The target is a PIN domain-containing protein from Bacteroidales.

Target sequence: MEIIVNDTNIFIDLHSIGLLDCLCELPYEIRTVDFVMAEISEPRQRGEMERLAAAGKIKVESFTPEELMEIVDEHSAVSGNLSIPDCSVCYYARKHGITLLTGDRQLRKYAEAEKLTVRGILFVFDELVAYSVVSSEVAAAKLKELYSINVRLPKSEIQRRIDLWDKAE

Its binding site is mostly helical. Phe35, Leu68, Met69, Val72 and Ile84 form a hydrophobic patch, bordered by charged residues such as Asp34 and Arg46 and by a loop carrying Ser62 and Phe63. The starting design is a 68-residue minibinder that meets this surface with its second and third helices.

Starting sequence: MKKEEKKEERKEKIIKMLEKLIEKAKEMDGARRDIVKHFIRYIIFAMETGNLDIAEEVVRWLMKKIED

Every structure and binding outcome here is computed rather than measured. Each trial makes one or more swaps in the baseline, the best binder so far.

## Trial 1: Tyr42→Ala and Phe45→Trp

On the binder's second helix, Tyr42 rests against target Asp34 and Phe35 and hydrogen-bonds to the Phe63 backbone, while Phe45 covers target Asp34, Met37, Ala38 and Arg46. With both swapped, the binder is predicted to be far looser than the baseline. No reliable pose emerges. Losing the tyrosine's ring and hydroxyl may hurt, but the swaps cannot be separated here.

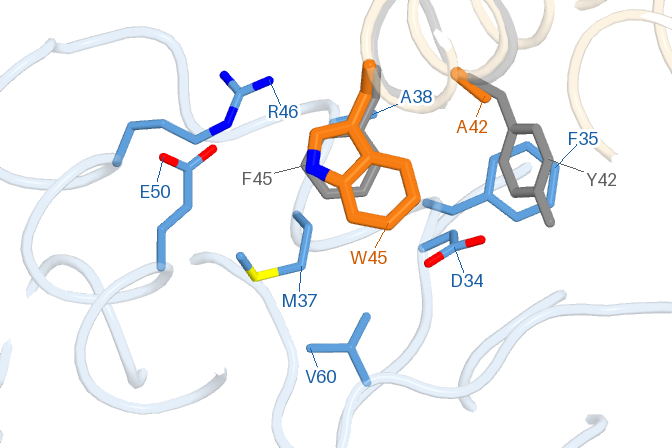
Tyr42→Ala and Phe45→Trp laid onto the baseline pose, with old side chains gray, new ones orange, and target residues including Asp34, Phe35 and Arg46 blue. Each close-up shows one of several predicted models, with close polar atoms joined by dashes; the description keeps to bonds found in a majority of the models.

## Trial 2: Val58→Ala

Val58, on the binder's third helix, leans on target Leu68. Trimming it to alanine leaves predicted affinity about the same, and valine stays. Ala58 only grazes Leu68, while binder Ile54 settles against target Ser62, perhaps offsetting the loss.

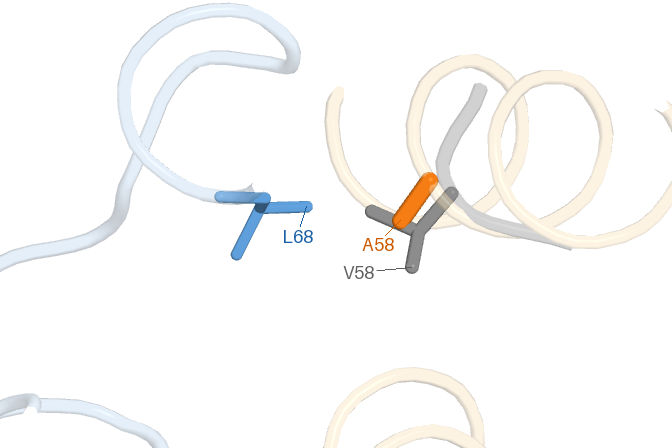
Val58→Ala beside target Leu68.

## Trial 3: His38→Phe and Glu57→Ser

Binder His38, on the second helix, touches target Ile84 and Pro85, and binder Glu57, on the third, touches target Pro65. When both swaps are modeled, the complex is destabilized. Its geometry is uncertain, so the cause could be the larger, nonpolar ring, serine's shorter reach, or both.

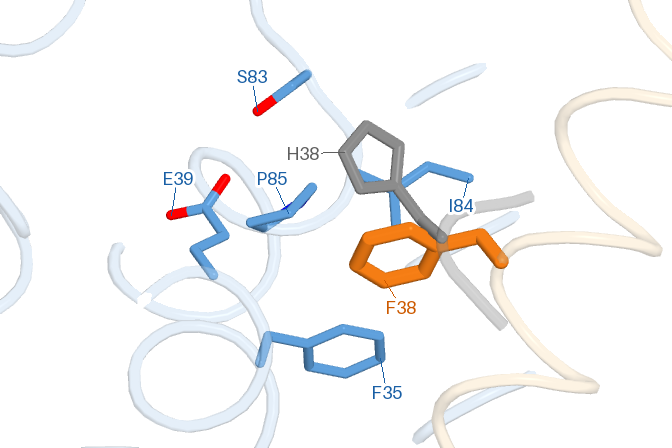
His38→Phe near target Ser83, Ile84 and Pro85.

## Trial 4: His38→Asp and Tyr42→Leu

These swaps replace the binder rings lying against target Ile84 and Pro85 and against Asp34 and Phe35. Binding is expected to be much looser than the baseline's, and the binder finds no convincing placement. Leucine cannot reproduce tyrosine's hydrogen bond to target Phe63, a plausible cost, though the aspartate may also contribute.

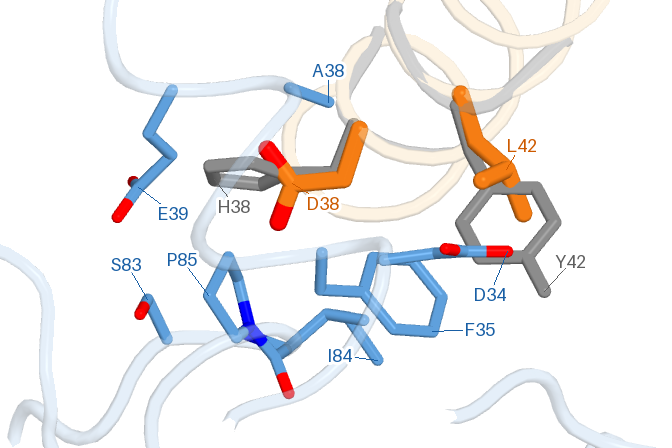
His38→Asp and Tyr42→Leu overlaid on the baseline pose near target Asp34, Phe35, Ile84 and Pro85.

## Trial 5: Phe45→Ser

Binder Phe45 spreads across target Asp34, Met37, Ala38 and Arg46. With serine there, predicted affinity is severely compromised, and no dependable pose remains. A small polar side chain probably cannot cover this stretch of helical surface as an aromatic ring does.

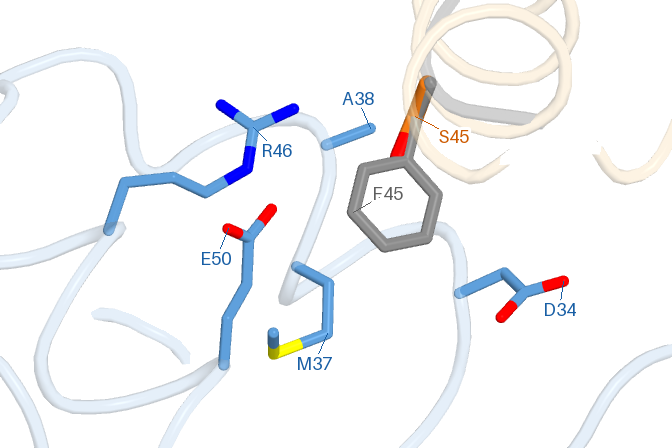
Phe45→Ser placed on the baseline pose near target Met37, Ala38 and Arg46.

## Trial 6: Phe39→Asn

On the binder's second helix, Phe39 nestles among target Phe35, Leu68, Val72 and Ile84. Modeling asparagine in its place strongly destabilizes the complex and leaves its arrangement unresolved. The likely problem is burying an amide among greasy side chains that cannot replace its hydrogen bonds to water.

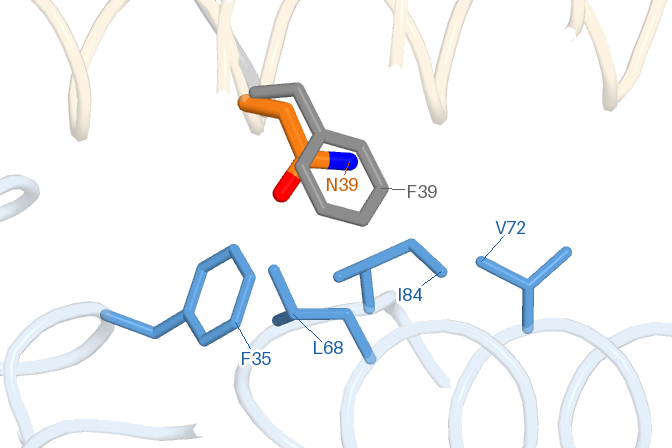
Phe39→Asn superimposed on the baseline pose among target Phe35, Leu68, Val72 and Ile84.

## Trial 7: Phe39→Arg and Glu48→Ala

Binder Phe39 occupies the hydrophobic patch, and Glu48, farther along the same helix, forms a salt bridge with target Arg46. The double swap is predicted to bind far more loosely, with no trustworthy pose. Burying a charge and removing a salt bridge could each be costly.

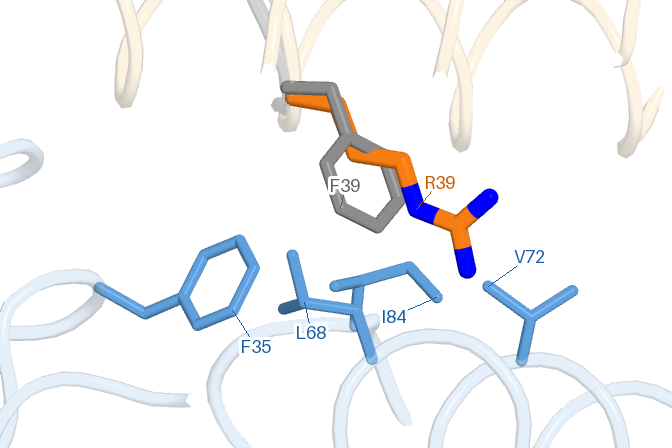
Phe39→Arg laid onto the baseline pose among target Phe35, Leu68, Val72 and Ile84.

## Trial 8: Ala31→Lys and Lys65→Leu

Ala31, on the binder's second helix, has no lasting target contact, and Lys65, on the third, just brushes target Val72. Together the swaps improve predicted affinity, and both enter the baseline.

Leu65 now sits against target Met69, while Lys31 lightly touches target His75 and Ser76. Leucine plausibly suits the hydrophobic surface better than lysine, but neither swap is tested alone.

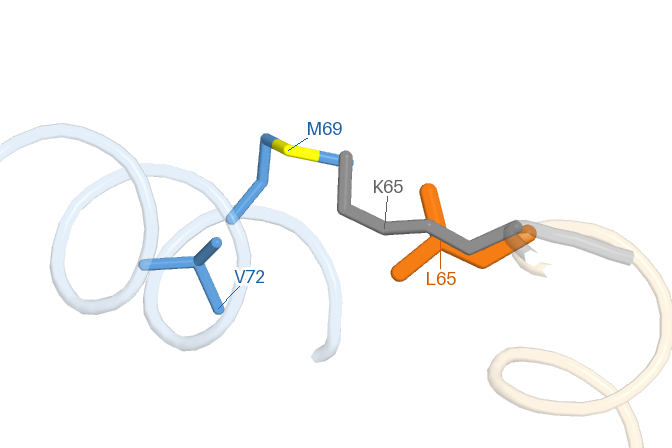
Lys65→Leu beside target Met69 and Val72.

## Trial 9: Phe39→Tyr

This swap adds a hydroxyl to the binder ring that now contacts target Phe35, Leu68 and Val72. The modeled complex is greatly destabilized and has no clear pose. Aromatic character alone seems insufficient: the hydroxyl may crowd the patch or be buried without a partner.

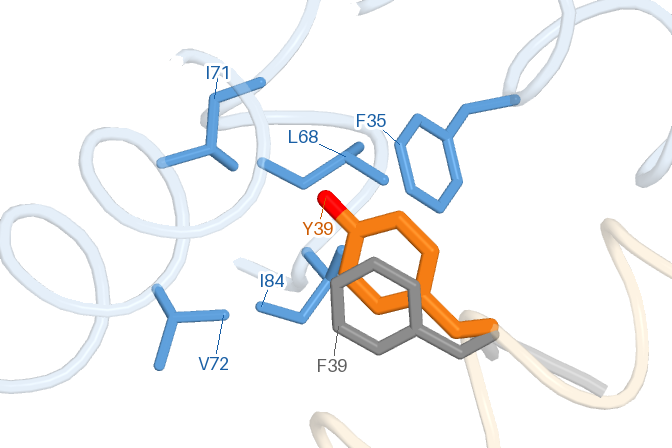
Phe39→Tyr overlaid on the baseline pose near target Phe35, Leu68, Ile71 and Val72.

## Trial 10: Tyr42→Ala and Phe45→Trp

The opening pair returns on the updated baseline. Binder Tyr42 now hydrogen-bonds to target Asp34 as well as the Phe63 backbone, and binder Phe45 keeps its original neighbors. Predicted binding is again far looser, without a credible pose. The gains from Lys31 and Leu65 apparently cannot compensate.

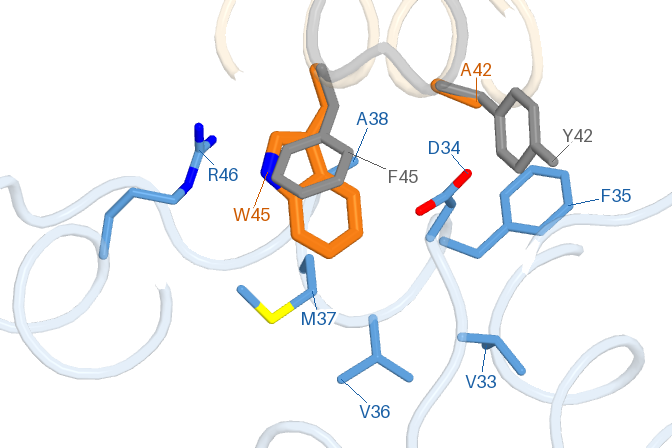
Tyr42→Ala and Phe45→Trp placed on the baseline pose near target Asp34, Phe35, Met37 and Arg46.

## Trial 11: Lys31→Asn and Phe45→Trp

Binder Lys31 skims target His75 and Ser76, while binder Phe45 lies over target Asp34, Met37, Ala38 and Arg46. Introducing both swaps lowers computed affinity. Asn31 only brushes His75, and Trp45 keeps the old ring's contacts except Arg46. Either loss could matter. Since tryptophan permits a defined pose here, Ala42 looks the likelier disruption in trial 10.

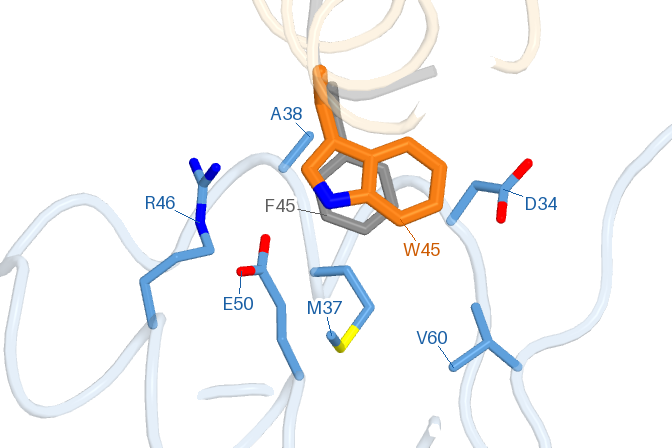
Phe45→Trp near target Asp34, Met37, Ala38 and Arg46.

## Trial 12: Tyr42→Val

Binder Tyr42 presses against target Asp34 and Phe35, with hydrogen bonds to Asp34 and the Phe63 backbone. When valine is modeled, the complex is sharply destabilized and cannot be placed reliably. This baseline seems to depend on tyrosine's reach or hydrogen bonding, and valine offers neither.

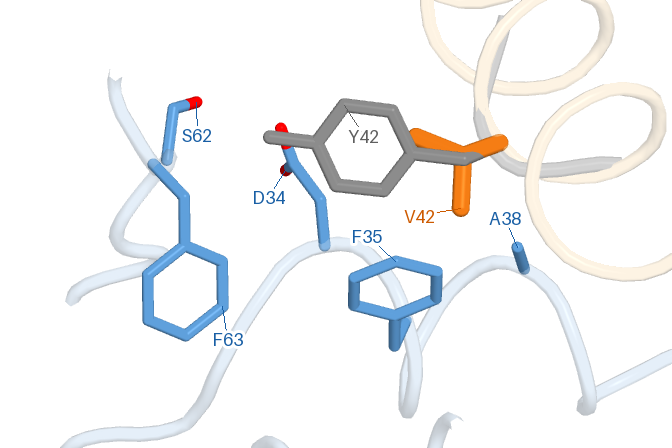
Tyr42→Val superimposed on the baseline pose near target Asp34, Phe35 and Phe63.

## Trial 13: Ile54→Asn and Val58→Tyr

On the binder's third helix, Ile54 grazes target Ser62 and Val58 contacts target Leu68. The variant is predicted to be on par with the baseline and is not kept. Tyr58 retains Leu68 and hydrogen-bonds to the target's Phe63 backbone, binder Lys31 engages target His75 and Ser76 more closely, and Asn54 makes no persistent contact. The contacts do not explain the lack of gain.

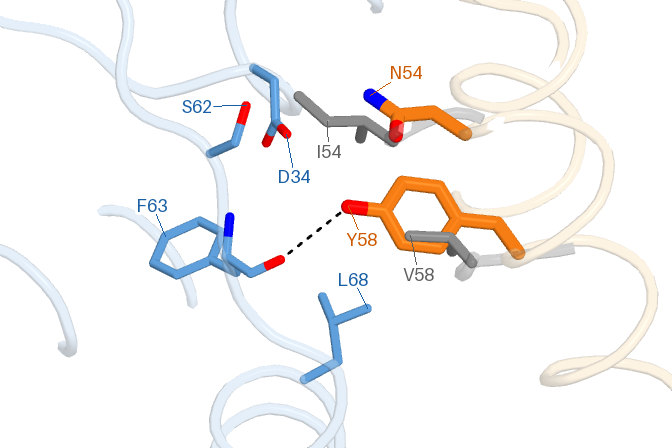
Ile54→Asn and Val58→Tyr near target Ser62, Phe63 and Leu68.

## Trial 14: Ile54→Lys

Binder Ile54 has only a glancing contact with target Ser62. Lysine here improves predicted affinity and joins the baseline. Lys54 hydrogen-bonds to the backbone of target Phe63. A long, flexible hydrogen-bond donor probably suits this loop better than nonpolar isoleucine or the shorter asparagine.

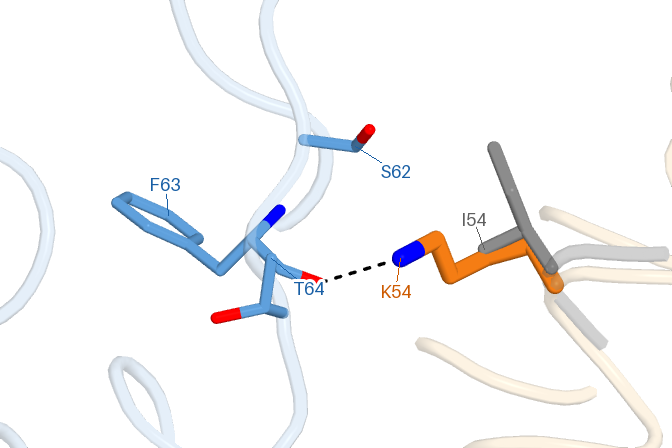
Ile54→Lys beside target Ser62, Phe63 and Thr64.

## Trial 15: Glu48→Asn

Binder Glu48 pairs with the positive charge of target Arg46. With asparagine modeled instead, the complex is less stable. The salt bridge disappears and no steady contact replaces it, suggesting that glutamate's charge and length are useful here.

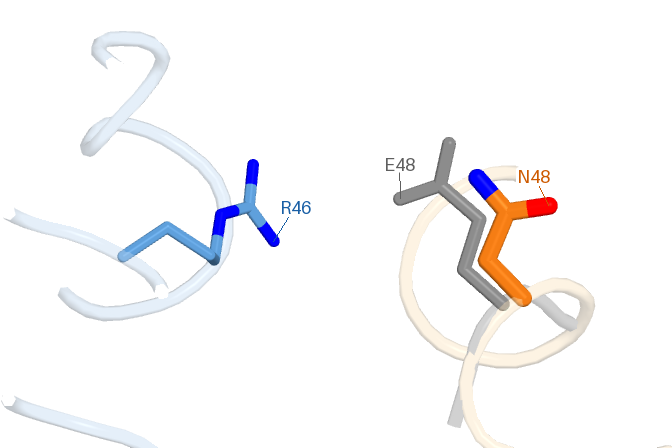
Glu48→Asn near target Arg46.

## Trial 16: Trp61→Phe

Trp61, on the binder's third helix, lies against target Pro65, Leu68 and Met69. The phenylalanine version is predicted to bind more tightly and becomes the baseline.

Phe61 keeps the same partners, but contacts shift elsewhere. Binder Lys31 gains hydrogen bonds to the backbones of target His75, Ser76 and Val78, while binder Tyr42 loses its bond to target Phe63. The smaller ring may let the helices settle differently.

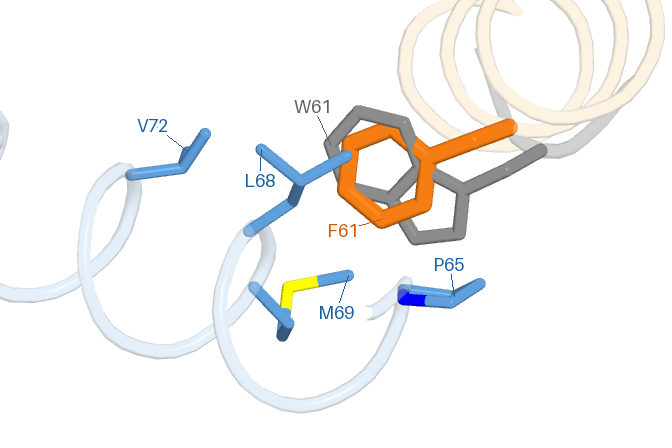
Trp61→Phe beside target Pro65, Leu68, Met69 and Val72.

## Trial 17: Ile35→Met and Tyr42→Val

On the binder's second helix, Ile35 touches target Val72, His75 and Ile84. Tyr42 still meets target Asp34 and Phe35 and hydrogen-bonds to Asp34. Introduced together, the swaps raise predicted affinity, and both are carried forward.

Met35 contacts Val72 and Ile84, and Val42 rests on Asp34 and Phe35 without the hydrogen bond. Binder Lys54 adds packing against target Ser62, while binder Lys31 loses its bond to target Ser76.

The same valine is very costly in trial 12. Now that Lys54 holds the Phe63 backbone, tyrosine may be dispensable, although Met35 or Phe61 could also account for the difference.

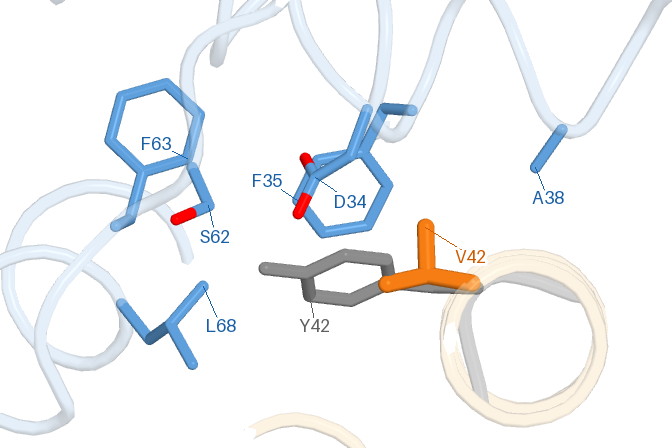
Tyr42→Val near target Asp34, Phe35 and Phe63.

## Trial 18: His38→Asp and Phe45→Trp

Binder His38 contacts target Ser83, Ile84 and Pro85, and binder Phe45 covers target Asp34, Met37, Ala38 and Arg46. When both swaps are modeled, the complex is about as stable as before, so the baseline stands.

Asp38 keeps Ile84 and Pro85. Trp45 retains the old contacts, reaches target Val60 and hydrogen-bonds to target Glu50. Binder Arg41 also meets target Ala38, while binder Val58 leaves target Leu68. The gains and losses may cancel.

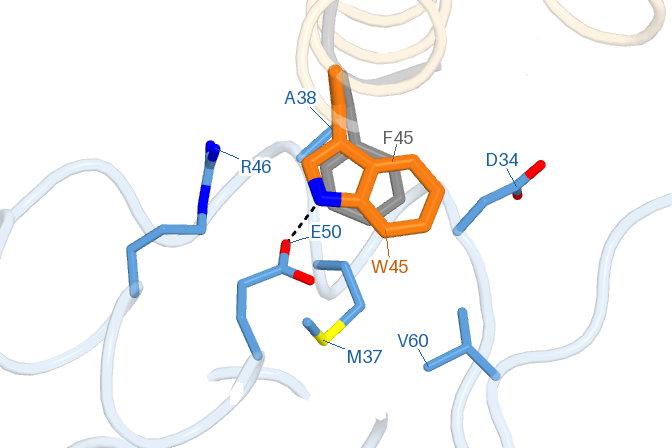
Phe45→Trp near target Met37, Arg46, Glu50 and Val60.

## What this target wants

The best design comes from trial 17 and is predicted to bind far better than the start, with a confidently modeled interface. It carries Ala31→Lys, Ile35→Met, Tyr42→Val, Ile54→Lys, Trp61→Phe and Lys65→Leu.

Final sequence: MKKEEKKEERKEKIIKMLEKLIEKAKEMDGKRRDMVKHFIRVIIFAMETGNLDKAEEVVRFLMKLIED

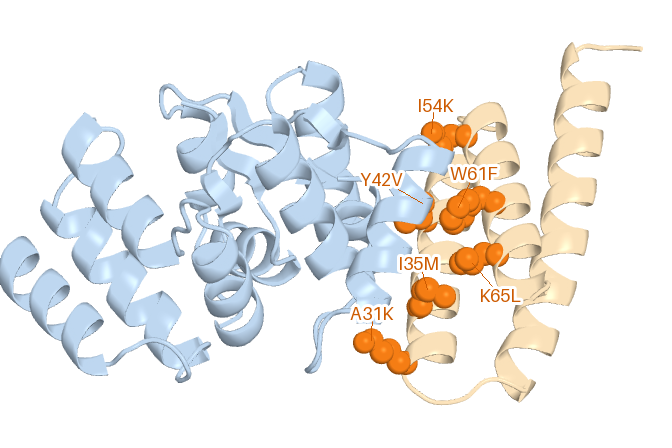
The final complex, with the target pale blue, the binder pale orange and side chains changed from the start as orange spheres.

The predictions favor a hydrophobic center built on binder Phe39 and Phe45. Position 39 needs a nonpolar fit among target Phe35, Leu68, Val72 and Ile84, and even tyrosine is disfavored. Position 45 appears to need a broad ring, though no variant with tryptophan comes out ahead. On the third helix, phenylalanine is preferred to tryptophan at 61. Binder Met35 and Leu65 extend the nonpolar surface, but each arrives with another swap, so their individual value is unknown.

Around that center, the predictions favor long polar side chains: binder Glu48 for target Arg46, binder Lys54 for the target's Phe63 backbone, and possibly binder Lys31 for the target's His75 and Val78 backbones. Binder position 58 is comparatively tolerant, and the evidence at 38 is mixed.

They argue against polar groups at 39, a small residue at 45 and removing the charge at 48. Shrinking Tyr42 depends on context, and is favored here only as valine alongside Met35, Lys54 and Phe61.